A tryptophan, flanked by a phenylalanine and a tyrosine, marks the binding site on this target, a nucleotidyl transferase domain-containing protein from Bacteroidota. The binder is a nanobody. All structures and outcomes here are computed, not measured.

Target sequence: MILAAGRGLRMMPLTTNTSKAMIQFNNAMLIGNSLKQLKKLDFESISITVGYKGAELAEYAIKEGVHNVFNTNEKGNSWWLYNTLLQQLDEPLLVLTCDNIVEIDLEWISEQYAKLNSPTCMLIPVKPIKGIEGDFIQTENNQITTLSRTEETPIYGSGIQVLNPKKINDSTEKAENFYDVWQQLMKQNLLFASEAYTKTWFSINTEQQLHTAEKLYT

Starting nanobody: QVQLQESGGGLVQPGGSLRLSCAASGFTFSTYDMYWVRQAPEKGLEWVSTIKKDSITTYYKDSVKGRFTVSRDNAKNTLYLQMNSLKPEDAAQYYCARPITLTIDDYYRGQGTQVTVSS

Structure prediction before any mutation:
């Protein structure tokens, strides 16, 4: 699942008339990097969420081989977990955001997920990058105890996670955003973190970050 | 519990003025960038203005530059939008917005306040 329904308010005015996922990055769409990598991997299906300008993004995504498009316009980023056919899925689901420049190492991710005994939800943290803000993670034995914008730790959220939708539905009340899902899971010791991801990761949430990424990843 | 409450909407004539307020509670207001967005009937959500947590750095949609002014009072946990020289195209439901997390791009918003511009 690629989360691509976000309005991109932090990138305004660049996102005034376009979805963030469709912003030009190195002569392609921002979402295109992740889609190219996912097509080469052995997934049963590739899905995206769409919102603002969702029809245009859906057309592009279908041409690129995406199997499912979920319209979550004016819904929260976790709404689909509780309100789509995915709520019955009792299998691990890799969740990404469209704003990440990432080298996807599925073997490593799968090994981390298995090592933690296939938890309900595993966040994949990264080491902080100068100039990119994030939600810092505190853990005890890989169980996440705190998410904080201000209490700095060696790791923060990347927007990458592995989760089991059926287990989430069985253990949580319906929530419109992942922050509320994660809070419910933390209270039950069901939210885990892998080791810090060491492959390429960068987050594009501002125009300055877009320009920085284009210099680094040409 | 994050709460955002917009107020100050109403009916004005073209060229009129309104001042919107957004009362924030349930979070440390001074640590968040804040946004004004609007939605006209049968249209998508439209970004209007940004004010950074420094209370100084501001951005505006081109069509409202010079007419609208965003401001904040971190001591009162309140965001403002001063709207001058209102036009019929400015008629919309206005919302203030706050980021939910930095990790996944999403926003809290209130129930909004209606701005109507009619001759």
């Amino acid at each position: 699942m690629i989360l691509a329904a976000g309005r991109g308010l932090r990138m305004m005015p660049l996102t005034t008339n376009t979805s963030k996922a469709m912003i030009q990055f190195n002569n392609a769409m921002l979402i295109g990097n992740s889609l190219k990598q996912l097509k080469k991997l052995d997934f049963e299906s590739i899905s995206i969420t769409v919102g603002y300008k969702g029809a245009e993004l859906a057309e592009y995504a279908i041409k690129e081989g995406v199997h499912n498009v979920f319209n979550t316009n004016e819904k929260g980023n976790s709404w689909w977990l509780y309100n789509t056919l995915l709520q019955q899925l009792d299998e691990p689901l890799l969740v990404l955001t469209c704003d990440n420049i990432v080298e996807i190492d599925l073997e490593w991710i799968s090994e981390q997920y298995a090592k933690l005994n296939s938890p309900t939800c595993m966040l994949i943290p990264v080491k902080p990058i100068k100039g990119i803000e994030g939600d810092f993670i505190q853990t005890e034995n890989n169980q996440i105890t705190t998410l904080s914008r201000t209490e700095e730790t060696p790791i923060y959220g990347s927007g990458i996670q592995v989760l089991n939708p059926k287990k989430i539905n069985d253990s949580t009340e319906k929530a419109e955003n992942f922050y509320d899902v994660w809070q419910q899971l933390m209270k039950q010791n069901l939210l885990f973190a892998s080791e810090a991801y060491t492959k390429t990761w960068f987050s594009i949430n501002t125009e300055q970050q877009l320009h920085t990424a284009e210099k680094l990843y040409t | 519990q994050v709460q955002l409450q917009e107020s100050g909407g109403g009916l004005v004539q073209p060229g009129g003025s309104l001042r919107l307020s957004c009362a924030a509670s349930g979070f440390t207001f001074s640590t968040y960038d804040m946004y004004w967005v609007r939605q006209a009937p049968e249209k998508g959500l439209e970004w209007v203005s940004t004010i950074k947590k420094d209370s100084i750095t501001t951005y505006y949609k081109d069509s409202v530059k010079g007419r609208f002014t965003v401001s904040r009072d971190n001591a009162k946990n309140t965001l403002y939008l001063q709207m001058n020289s209102l036009k019929p195209e400015d008629a919309a439901q206005y919302y203030c917005a706050r980021p939910i997390t930095l990790t996944i791009d999403d926003y809290y918003r209130g129930q909004g306040t209606q701005v109507t511009v009619s001759s």

Numbering is sequential along each chain, not by an antibody scheme. The binder's CDR3 loop reaches that tryptophan, Trp182, while its Tyr35, Val37 and Trp47 gather around target Leu9. Each trial modifies the best design so far and is compared with it. Substitutions carry forward only where stated.

## Trial 1

Q: In CDR3, Asp105 hydrogen-bonds to the target backbone at Gly8, and Tyr107 does so at Arg10 while resting on target Leu9. Rate aspartate 105 to tyrosine with tyrosine 107 to aspartate: helps, hurts, or neutral?

A: Hurts badly, by prediction. No reliable bound structure emerges. The swap plausibly crowds the target backbone with a ring and sets a charge against leucine.

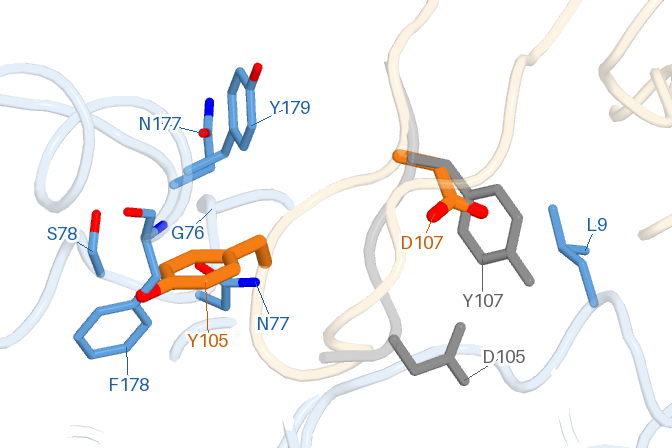
Aspartate 105 to tyrosine and tyrosine 107 to aspartate, overlaid on the earlier pose, with old side chains gray, new ones orange, and target residues including Leu9 and Asn77 blue. Here and below, any dashes link polar atoms that lie close in one sampled model; the text counts only contacts that most of the models share.

## Trial 2

Q: Binder Thr101 touches target Tyr179. Leu102 lies against target Glu133, Gly134 and Arg149, its backbone bonding to Arg10 and Asp135. Could threonine 101 to arginine with leucine 102 to glutamate weaken the interaction?

A: Yes, a severe weakening is predicted. The binder's placement is uncertain, but glutamate may be repelled by the nearby target acids.

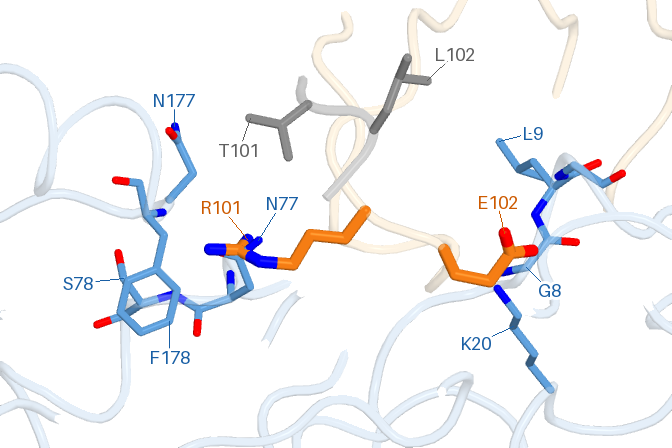
Threonine 101 to arginine and leucine 102 to glutamate, overlaid on the earlier pose, with target Arg10 and Asn177.

## Trial 3

Q: Lys52, in CDR2, has no lasting target contact, whereas Leu102 meets target Glu133, Gly134 and Arg149. Does lysine 52 to tyrosine with leucine 102 to proline tend to improve or spoil binding?

A: It is predicted to improve it, and both carry forward. Tyr52 also finds no steady partner, and Pro102 keeps the packing. Binder residues 102 and 103 lose backbone bonds to target Asp135, but Thr31 gains a hydrogen bond to target Arg149 and Ile104 reaches target Thr97. Neither substitution can be credited alone.

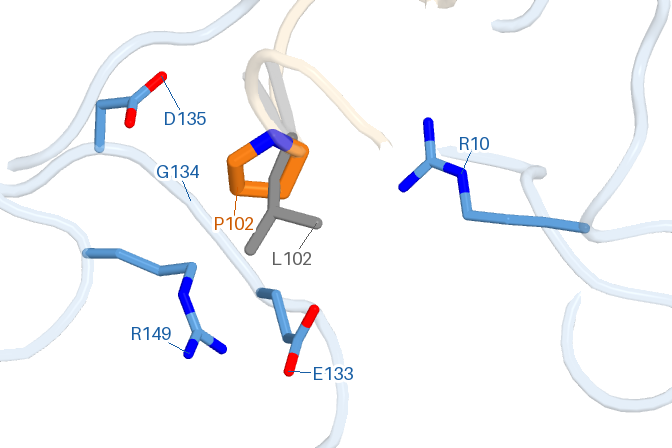
Leucine 102 to proline, with target Arg10, Asp135 and Arg149.

## Trial 4

Q: Tyr32, in CDR1, hydrogen-bonds to target Arg149, Thr101 to target Asp135, and the Pro102 backbone to target Arg10. Rate tyrosine 32 to phenylalanine, threonine 101 to asparagine and proline 102 to leucine together: helps, hurts, or neutral?

A: Hurts, in the model. Those bonds disappear, as does residue 101's contact with target Tyr179. Restored backbone bonds to target Asp135 apparently fail to compensate.

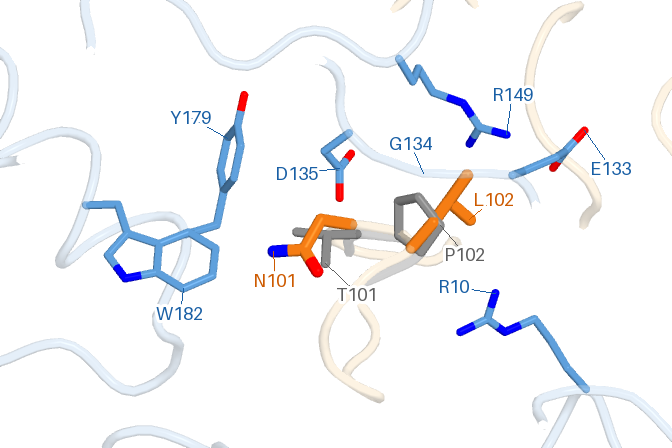
Proline 102 to leucine and threonine 101 to asparagine, with target Asp135 and Tyr179.

## Trial 5

Q: Binder Tyr107 now leans on target Leu9 and bonds to its backbone. Could tyrosine 107 to histidine weaken the interaction?

A: Yes, weaker binding is expected. Histidine still touches Leu9 but loses the bond, probably because its reach is shorter. Binder Asp105 also releases the backbone of target Arg7.

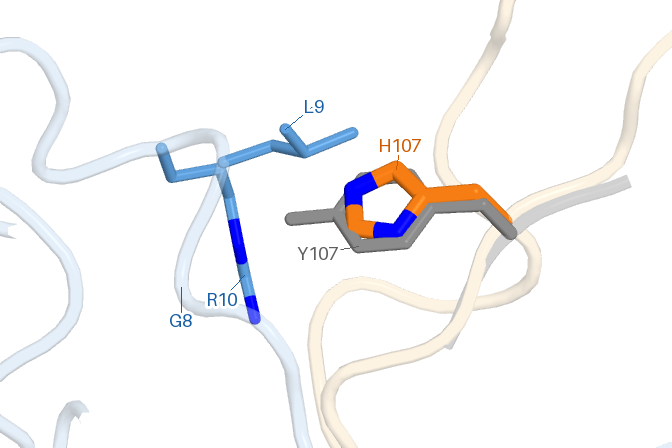
Tyrosine 107 to histidine, with target Gly8, Leu9 and Arg10.

## Trial 6

Q: Binder Pro102 touches target Glu133, Ile104 sits in a pocket of target Leu3, Asn77, Thr97, Phe178 and Trp182, and Asp106 bonds to Asn77's backbone. Do proline 102 to leucine, isoleucine 104 to serine and aspartate 106 to glutamine improve or spoil binding?

A: They are predicted to spoil it badly, leaving no dependable pose. One possible cause is that small, polar serine underfills a largely hydrophobic pocket.

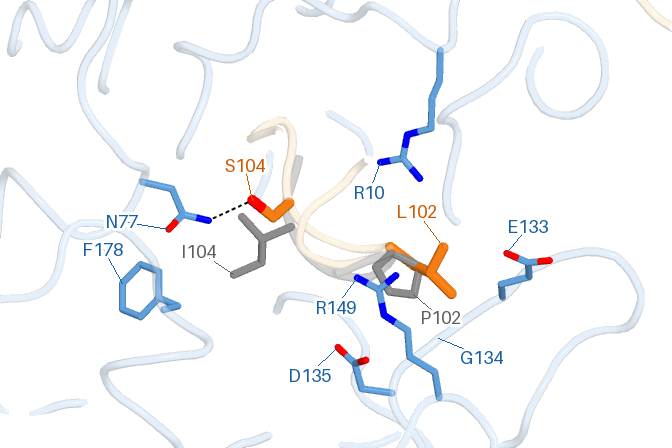
Proline 102 to leucine and isoleucine 104 to serine, with target Asn77, Glu133 and Phe178.

## Trial 7

Q: Binder Ile104 occupies that pocket beside target Trp182. Rate isoleucine 104 to tyrosine: helps, hurts, or neutral?

A: About neutral, by prediction. Tyrosine keeps the packing and hydrogen-bonds to target Gln161 and the Gly159 backbone, while its own backbone bonds to target Arg10. Losses may offset this: binder Thr103 leaves target Asp135 and Gly157, and Thr31 loses a bond to target Arg149.

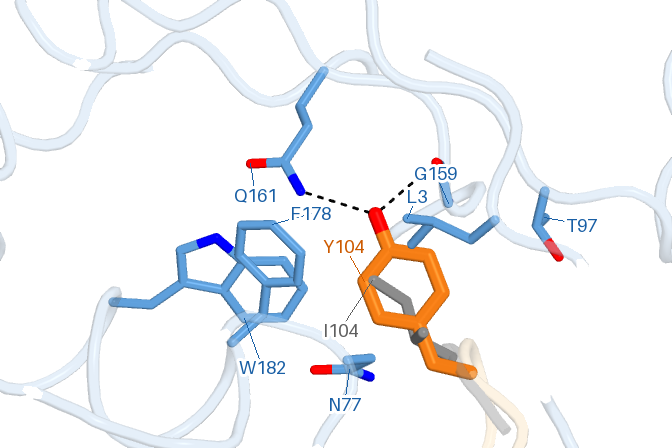
Isoleucine 104 to tyrosine, with target Gly159, Gln161 and Trp182.

## Trial 8

Q: Binder Ile100 rests on target Asn177 and Tyr179, which Tyr108 only grazes, and Asp106 bonds to target Asn77. Could isoleucine 100 to valine, aspartate 106 to isoleucine and tyrosine 108 to asparagine weaken the interaction?

A: Yes, predicted binding falls sharply, and the contacts cannot be trusted. Isoleucine's inability to replace aspartate's hydrogen bond may contribute.

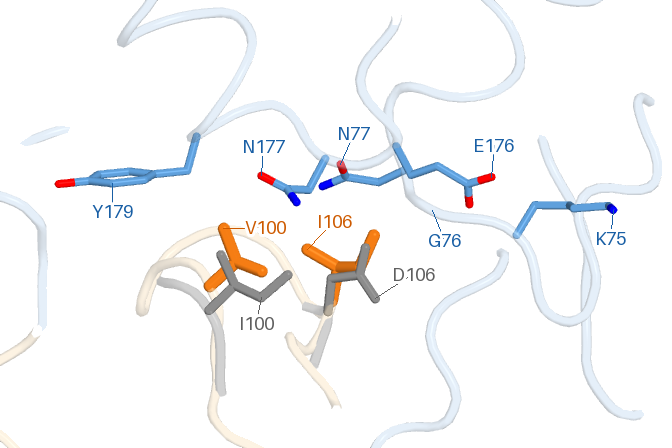
Aspartate 106 to isoleucine and isoleucine 100 to valine, with target Asn77, Asn177 and Tyr179.

## Trial 9

Q: Binder Ile100 meets target Asn177 and Tyr179, and Ile104 lies in the pocket. Does isoleucine 100 to valine with isoleucine 104 to tyrosine improve or spoil binding?

A: It seems to do neither in the model. Valine keeps the same partners, and tyrosine repeats its trade from trial 7. Valine thus looks tolerable, shifting suspicion in trial 8 toward the other substitutions.

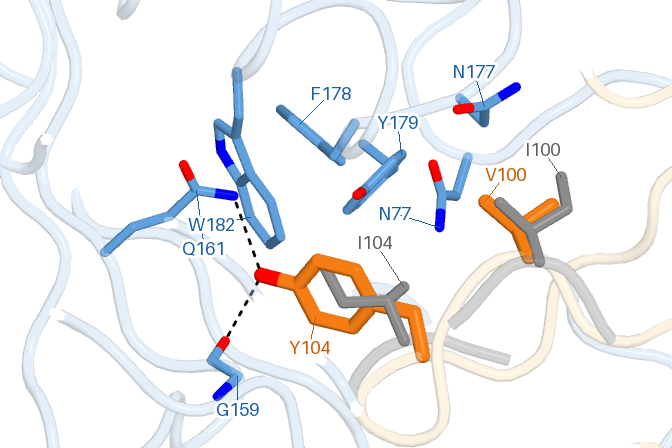
Isoleucine 104 to tyrosine and isoleucine 100 to valine, with target Gln161, Tyr179 and Trp182.

## Trial 10

Q: Binder Thr101 bonds to target Asp135, and Ile104 touches target Phe178 and Trp182. Rate threonine 101 to glutamate with isoleucine 104 to leucine: helps, hurts, or neutral?

A: Hurts greatly, with no convincing complex predicted. Glutamate may repel Asp135, though leucine's different branching could also matter.

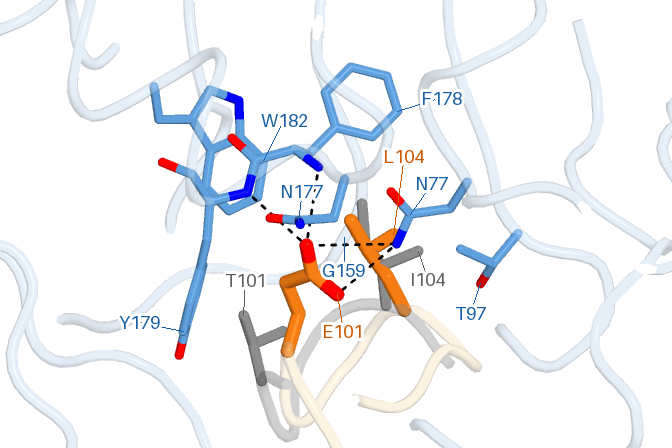
Isoleucine 104 to leucine and threonine 101 to glutamate, with target Phe178, Tyr179 and Trp182.

## Trial 11

Q: Binder Thr103 hydrogen-bonds to target Asp135 and touches Gly157. Could threonine 103 to isoleucine weaken the interaction?

A: Yes, it is expected to. Isoleucine spreads along target Gly157, Ser158 and Gly159 but has no hydroxyl for Asp135, and binder Ile104 loses touch with target Thr97. The added packing seems a poor exchange.

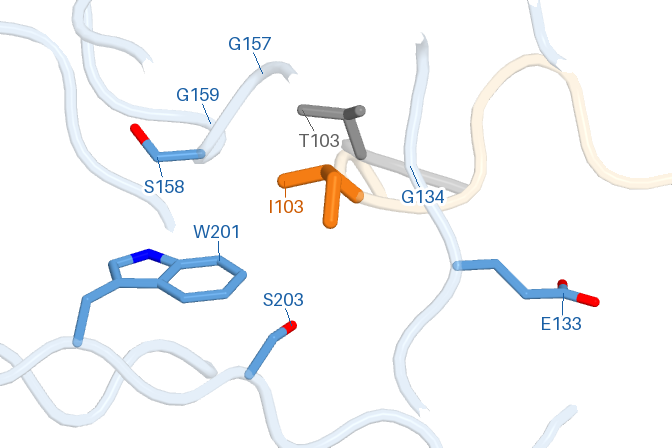
Threonine 103 to isoleucine, with target Gly157, Ser158 and Gly159.

## Trial 12

Q: Binder Asp106 and Tyr107 bond to the target backbone at Asn77 and Leu9, respectively. Does aspartate 106 to leucine with tyrosine 107 to leucine improve or spoil binding?

A: It spoils predicted binding severely. No clear arrangement is found, perhaps because leucine side chains can form neither bond.

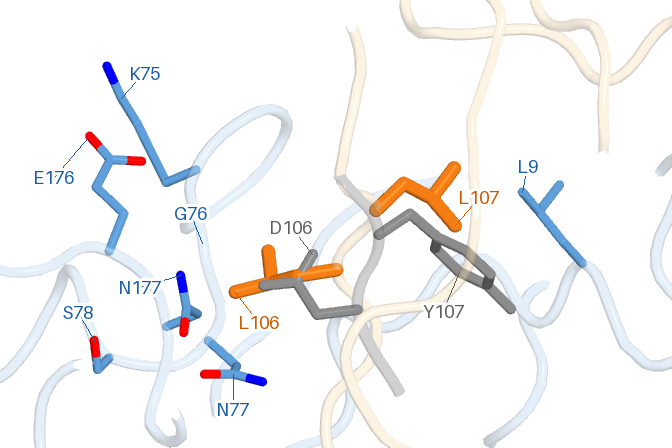
Aspartate 106 to leucine and tyrosine 107 to leucine, overlaid on the earlier pose, with target Leu9 and Asn77.

## Trial 13

Q: Binder Pro102 lies against target Glu133, Gly134 and Arg149, and Asp105 bonds to the target backbone at Arg7 and Gly8. Could proline 102 to glutamine with aspartate 105 to asparagine weaken the interaction?

A: Yes, drastically in the model, which leaves the pose unresolved. Backbone NH groups in glycine-rich loops often cradle anions, so losing aspartate's charge is a plausible cause, though glutamine may share the blame.

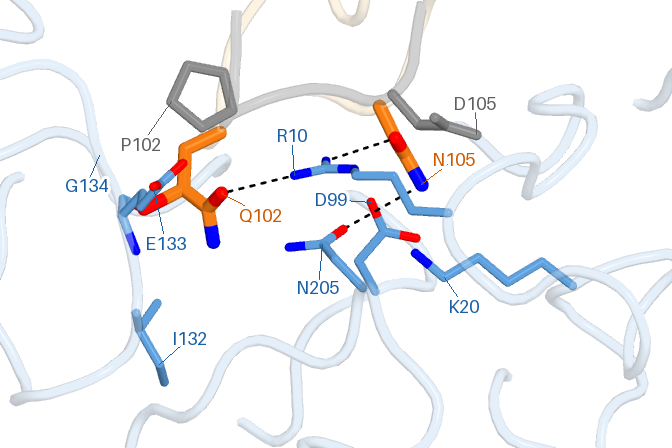
Proline 102 to glutamine and aspartate 105 to asparagine, with target Arg10, Lys20 and Glu133.

## Trial 14

Q: Thr31, in CDR1, bonds to target Arg149, Pro102 touches the same arginine, and Ile104 occupies the pocket. Rate threonine 31 to isoleucine, proline 102 to leucine and isoleucine 104 to tyrosine together: helps, hurts, or neutral?

A: Helps, by prediction, and all carry forward. Ile31 keeps only its backbone bond to Arg149. Tyr104 bonds to target Arg10, Gly159 and Gln161, while the Leu102 and Thr103 backbones engage target Asp135. Leucine has the backbone NH that proline lacks, which may let the loop seat tyrosine without releasing Asp135.

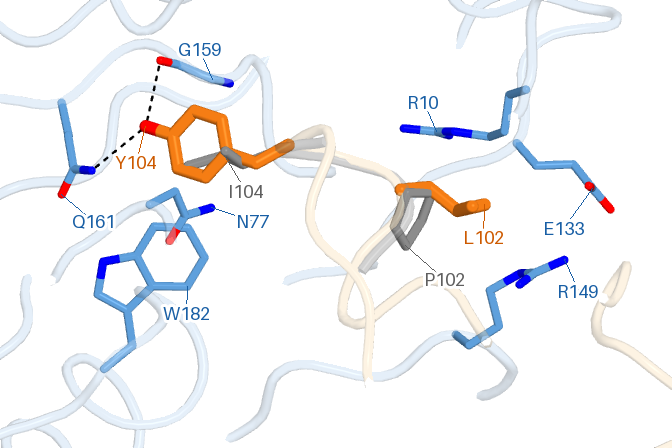
Isoleucine 104 to tyrosine and proline 102 to leucine, with target Arg10, Arg149 and Gln161.

## Trial 15

Q: Binder Tyr104 bonds to target Gly159 and Gln161, and Asp106 to target Asn77. Does tyrosine 104 to isoleucine with aspartate 106 to glutamate improve or spoil binding?

A: Neither, as predicted binding stays similar. Isoleucine gives up tyrosine's bonds and much of its packing. The longer glutamate may compensate by bonding to target Asn77 and the Phe178 backbone.

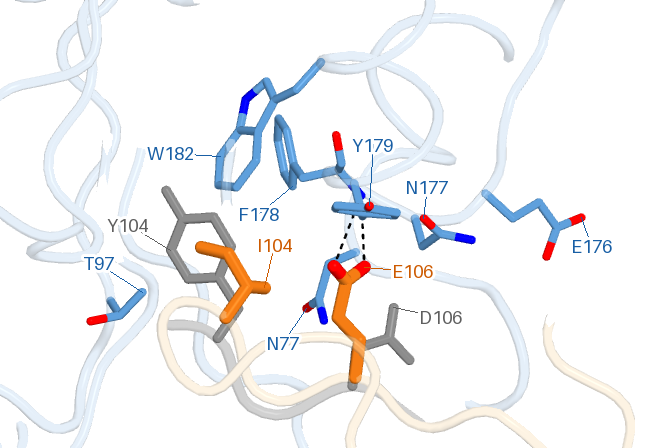
Tyrosine 104 to isoleucine and aspartate 106 to glutamate, with target Asn77, Phe178 and Trp182.

## Trial 16

Q: Pro99, early in CDR3, makes no consistent target contact. Could proline 99 to threonine weaken the interaction?

A: Unlikely; it is predicted to strengthen it, and it carries forward. Threonine touches target Arg10 and hydrogen-bonds to Arg149. This apparently outweighs binder Ile31 losing its bond to Arg149 and binder Arg98 bringing a like charge near it.

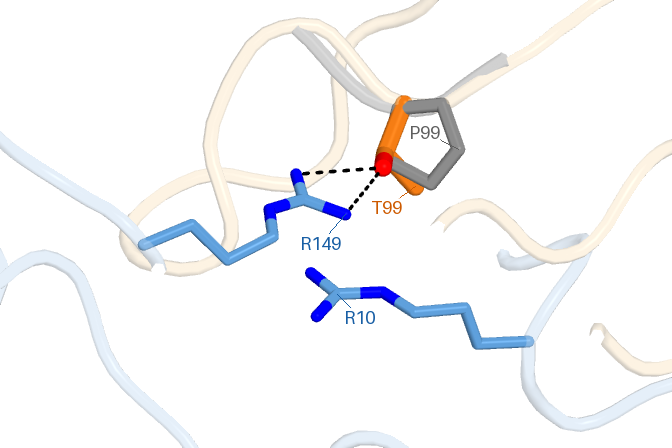
Proline 99 to threonine, with target Arg10 and Arg149.

## Trial 17

Q: Binder Leu102 covers target Glu133, Gly134 and Arg149, and Asp105 holds the target backbone at Arg7 and Gly8. Rate leucine 102 to alanine with aspartate 105 to glutamine: helps, hurts, or neutral?

A: Hurts heavily, in the model. Alanine keeps leucine's partners, while glutamine loses Arg7 and reaches target Lys20 and Asp99. The salt bridge from binder Lys53 to target Glu133 breaks, as does the bond from binder Gln39 to target Glu74. A longer, uncharged residue at 105 may shift the binder, but its effect is not isolated.

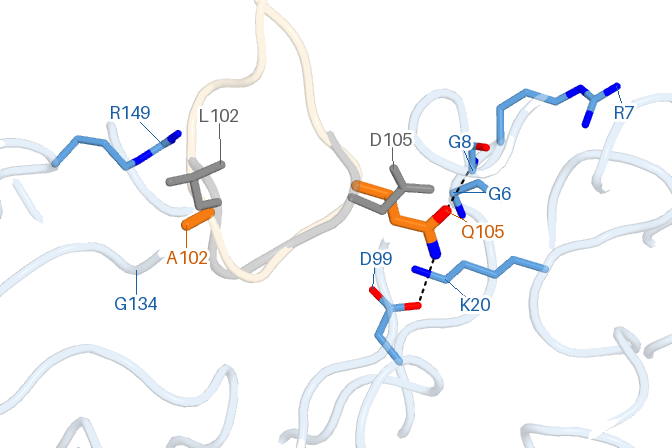
Leucine 102 to alanine and aspartate 105 to glutamine, with target Gly8, Asp99 and Arg149.

## Trial 18

Q: Binder Tyr104 fills the pocket, bonding to target Arg10, Gly159 and Gln161. Could tyrosine 104 to tryptophan weaken the interaction?

A: Yes, a large loss is predicted. Tryptophan enters the pocket without those bonds, and binder Thr103 loses its bonds to target Asp135. The ring, which lacks a hydroxyl, is probably also too bulky.

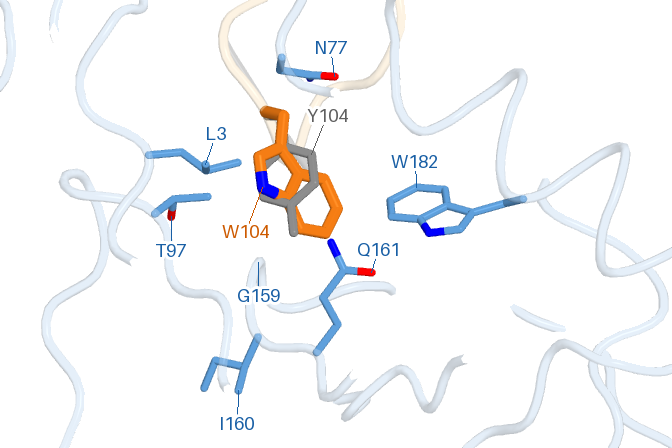
Tyrosine 104 to tryptophan, with target Gly159, Gln161 and Trp182.

## What the target wants

The best design overall comes from trial 16 and is predicted to bind far better than the start. It carries threonine 31 to isoleucine, lysine 52 to tyrosine, proline 99 to threonine and isoleucine 104 to tyrosine.

Final nanobody: QVQLQESGGGLVQPGGSLRLSCAASGFTFSIYDMYWVRQAPEKGLEWVSTIYKDSITTYYKDSVKGRFTVSRDNAKNTLYLQMNSLKPEDAAQYYCARTITLTYDDYYRGQGTQVTVSS

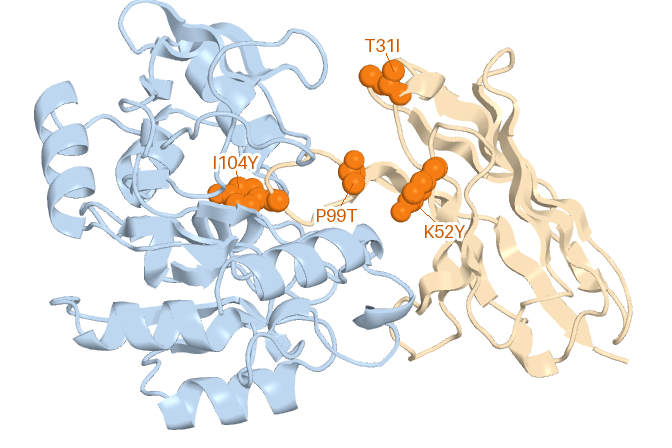
The final complex, with the target pale blue, the binder pale orange and side chains that differ from the start as orange spheres.

CDR3 carries most of the modelled interface. At binder position 104, the predictions favor tyrosine or isoleucine for the pocket beside target Trp182. Around it they favor hydroxyl-bearing side chains: Thr99 for target Arg149, Thr103 for target Asp135 and Tyr107 for target Leu9.

Evidence from combined substitutions is less direct, but points to isoleucine or valine at binder position 100, threonine at 101, leucine or proline at 102, aspartate at 105 and an acidic residue at 106. The separate value of binder Ile31 and Tyr52 is unknown, and the framework contacts are untested.

The predictions argue against tryptophan at 104, isoleucine at 103 and histidine at 107. More tentatively, they disfavor serine at 104, a charge at 101 or 102, and removing the negative charge at 105 or 106.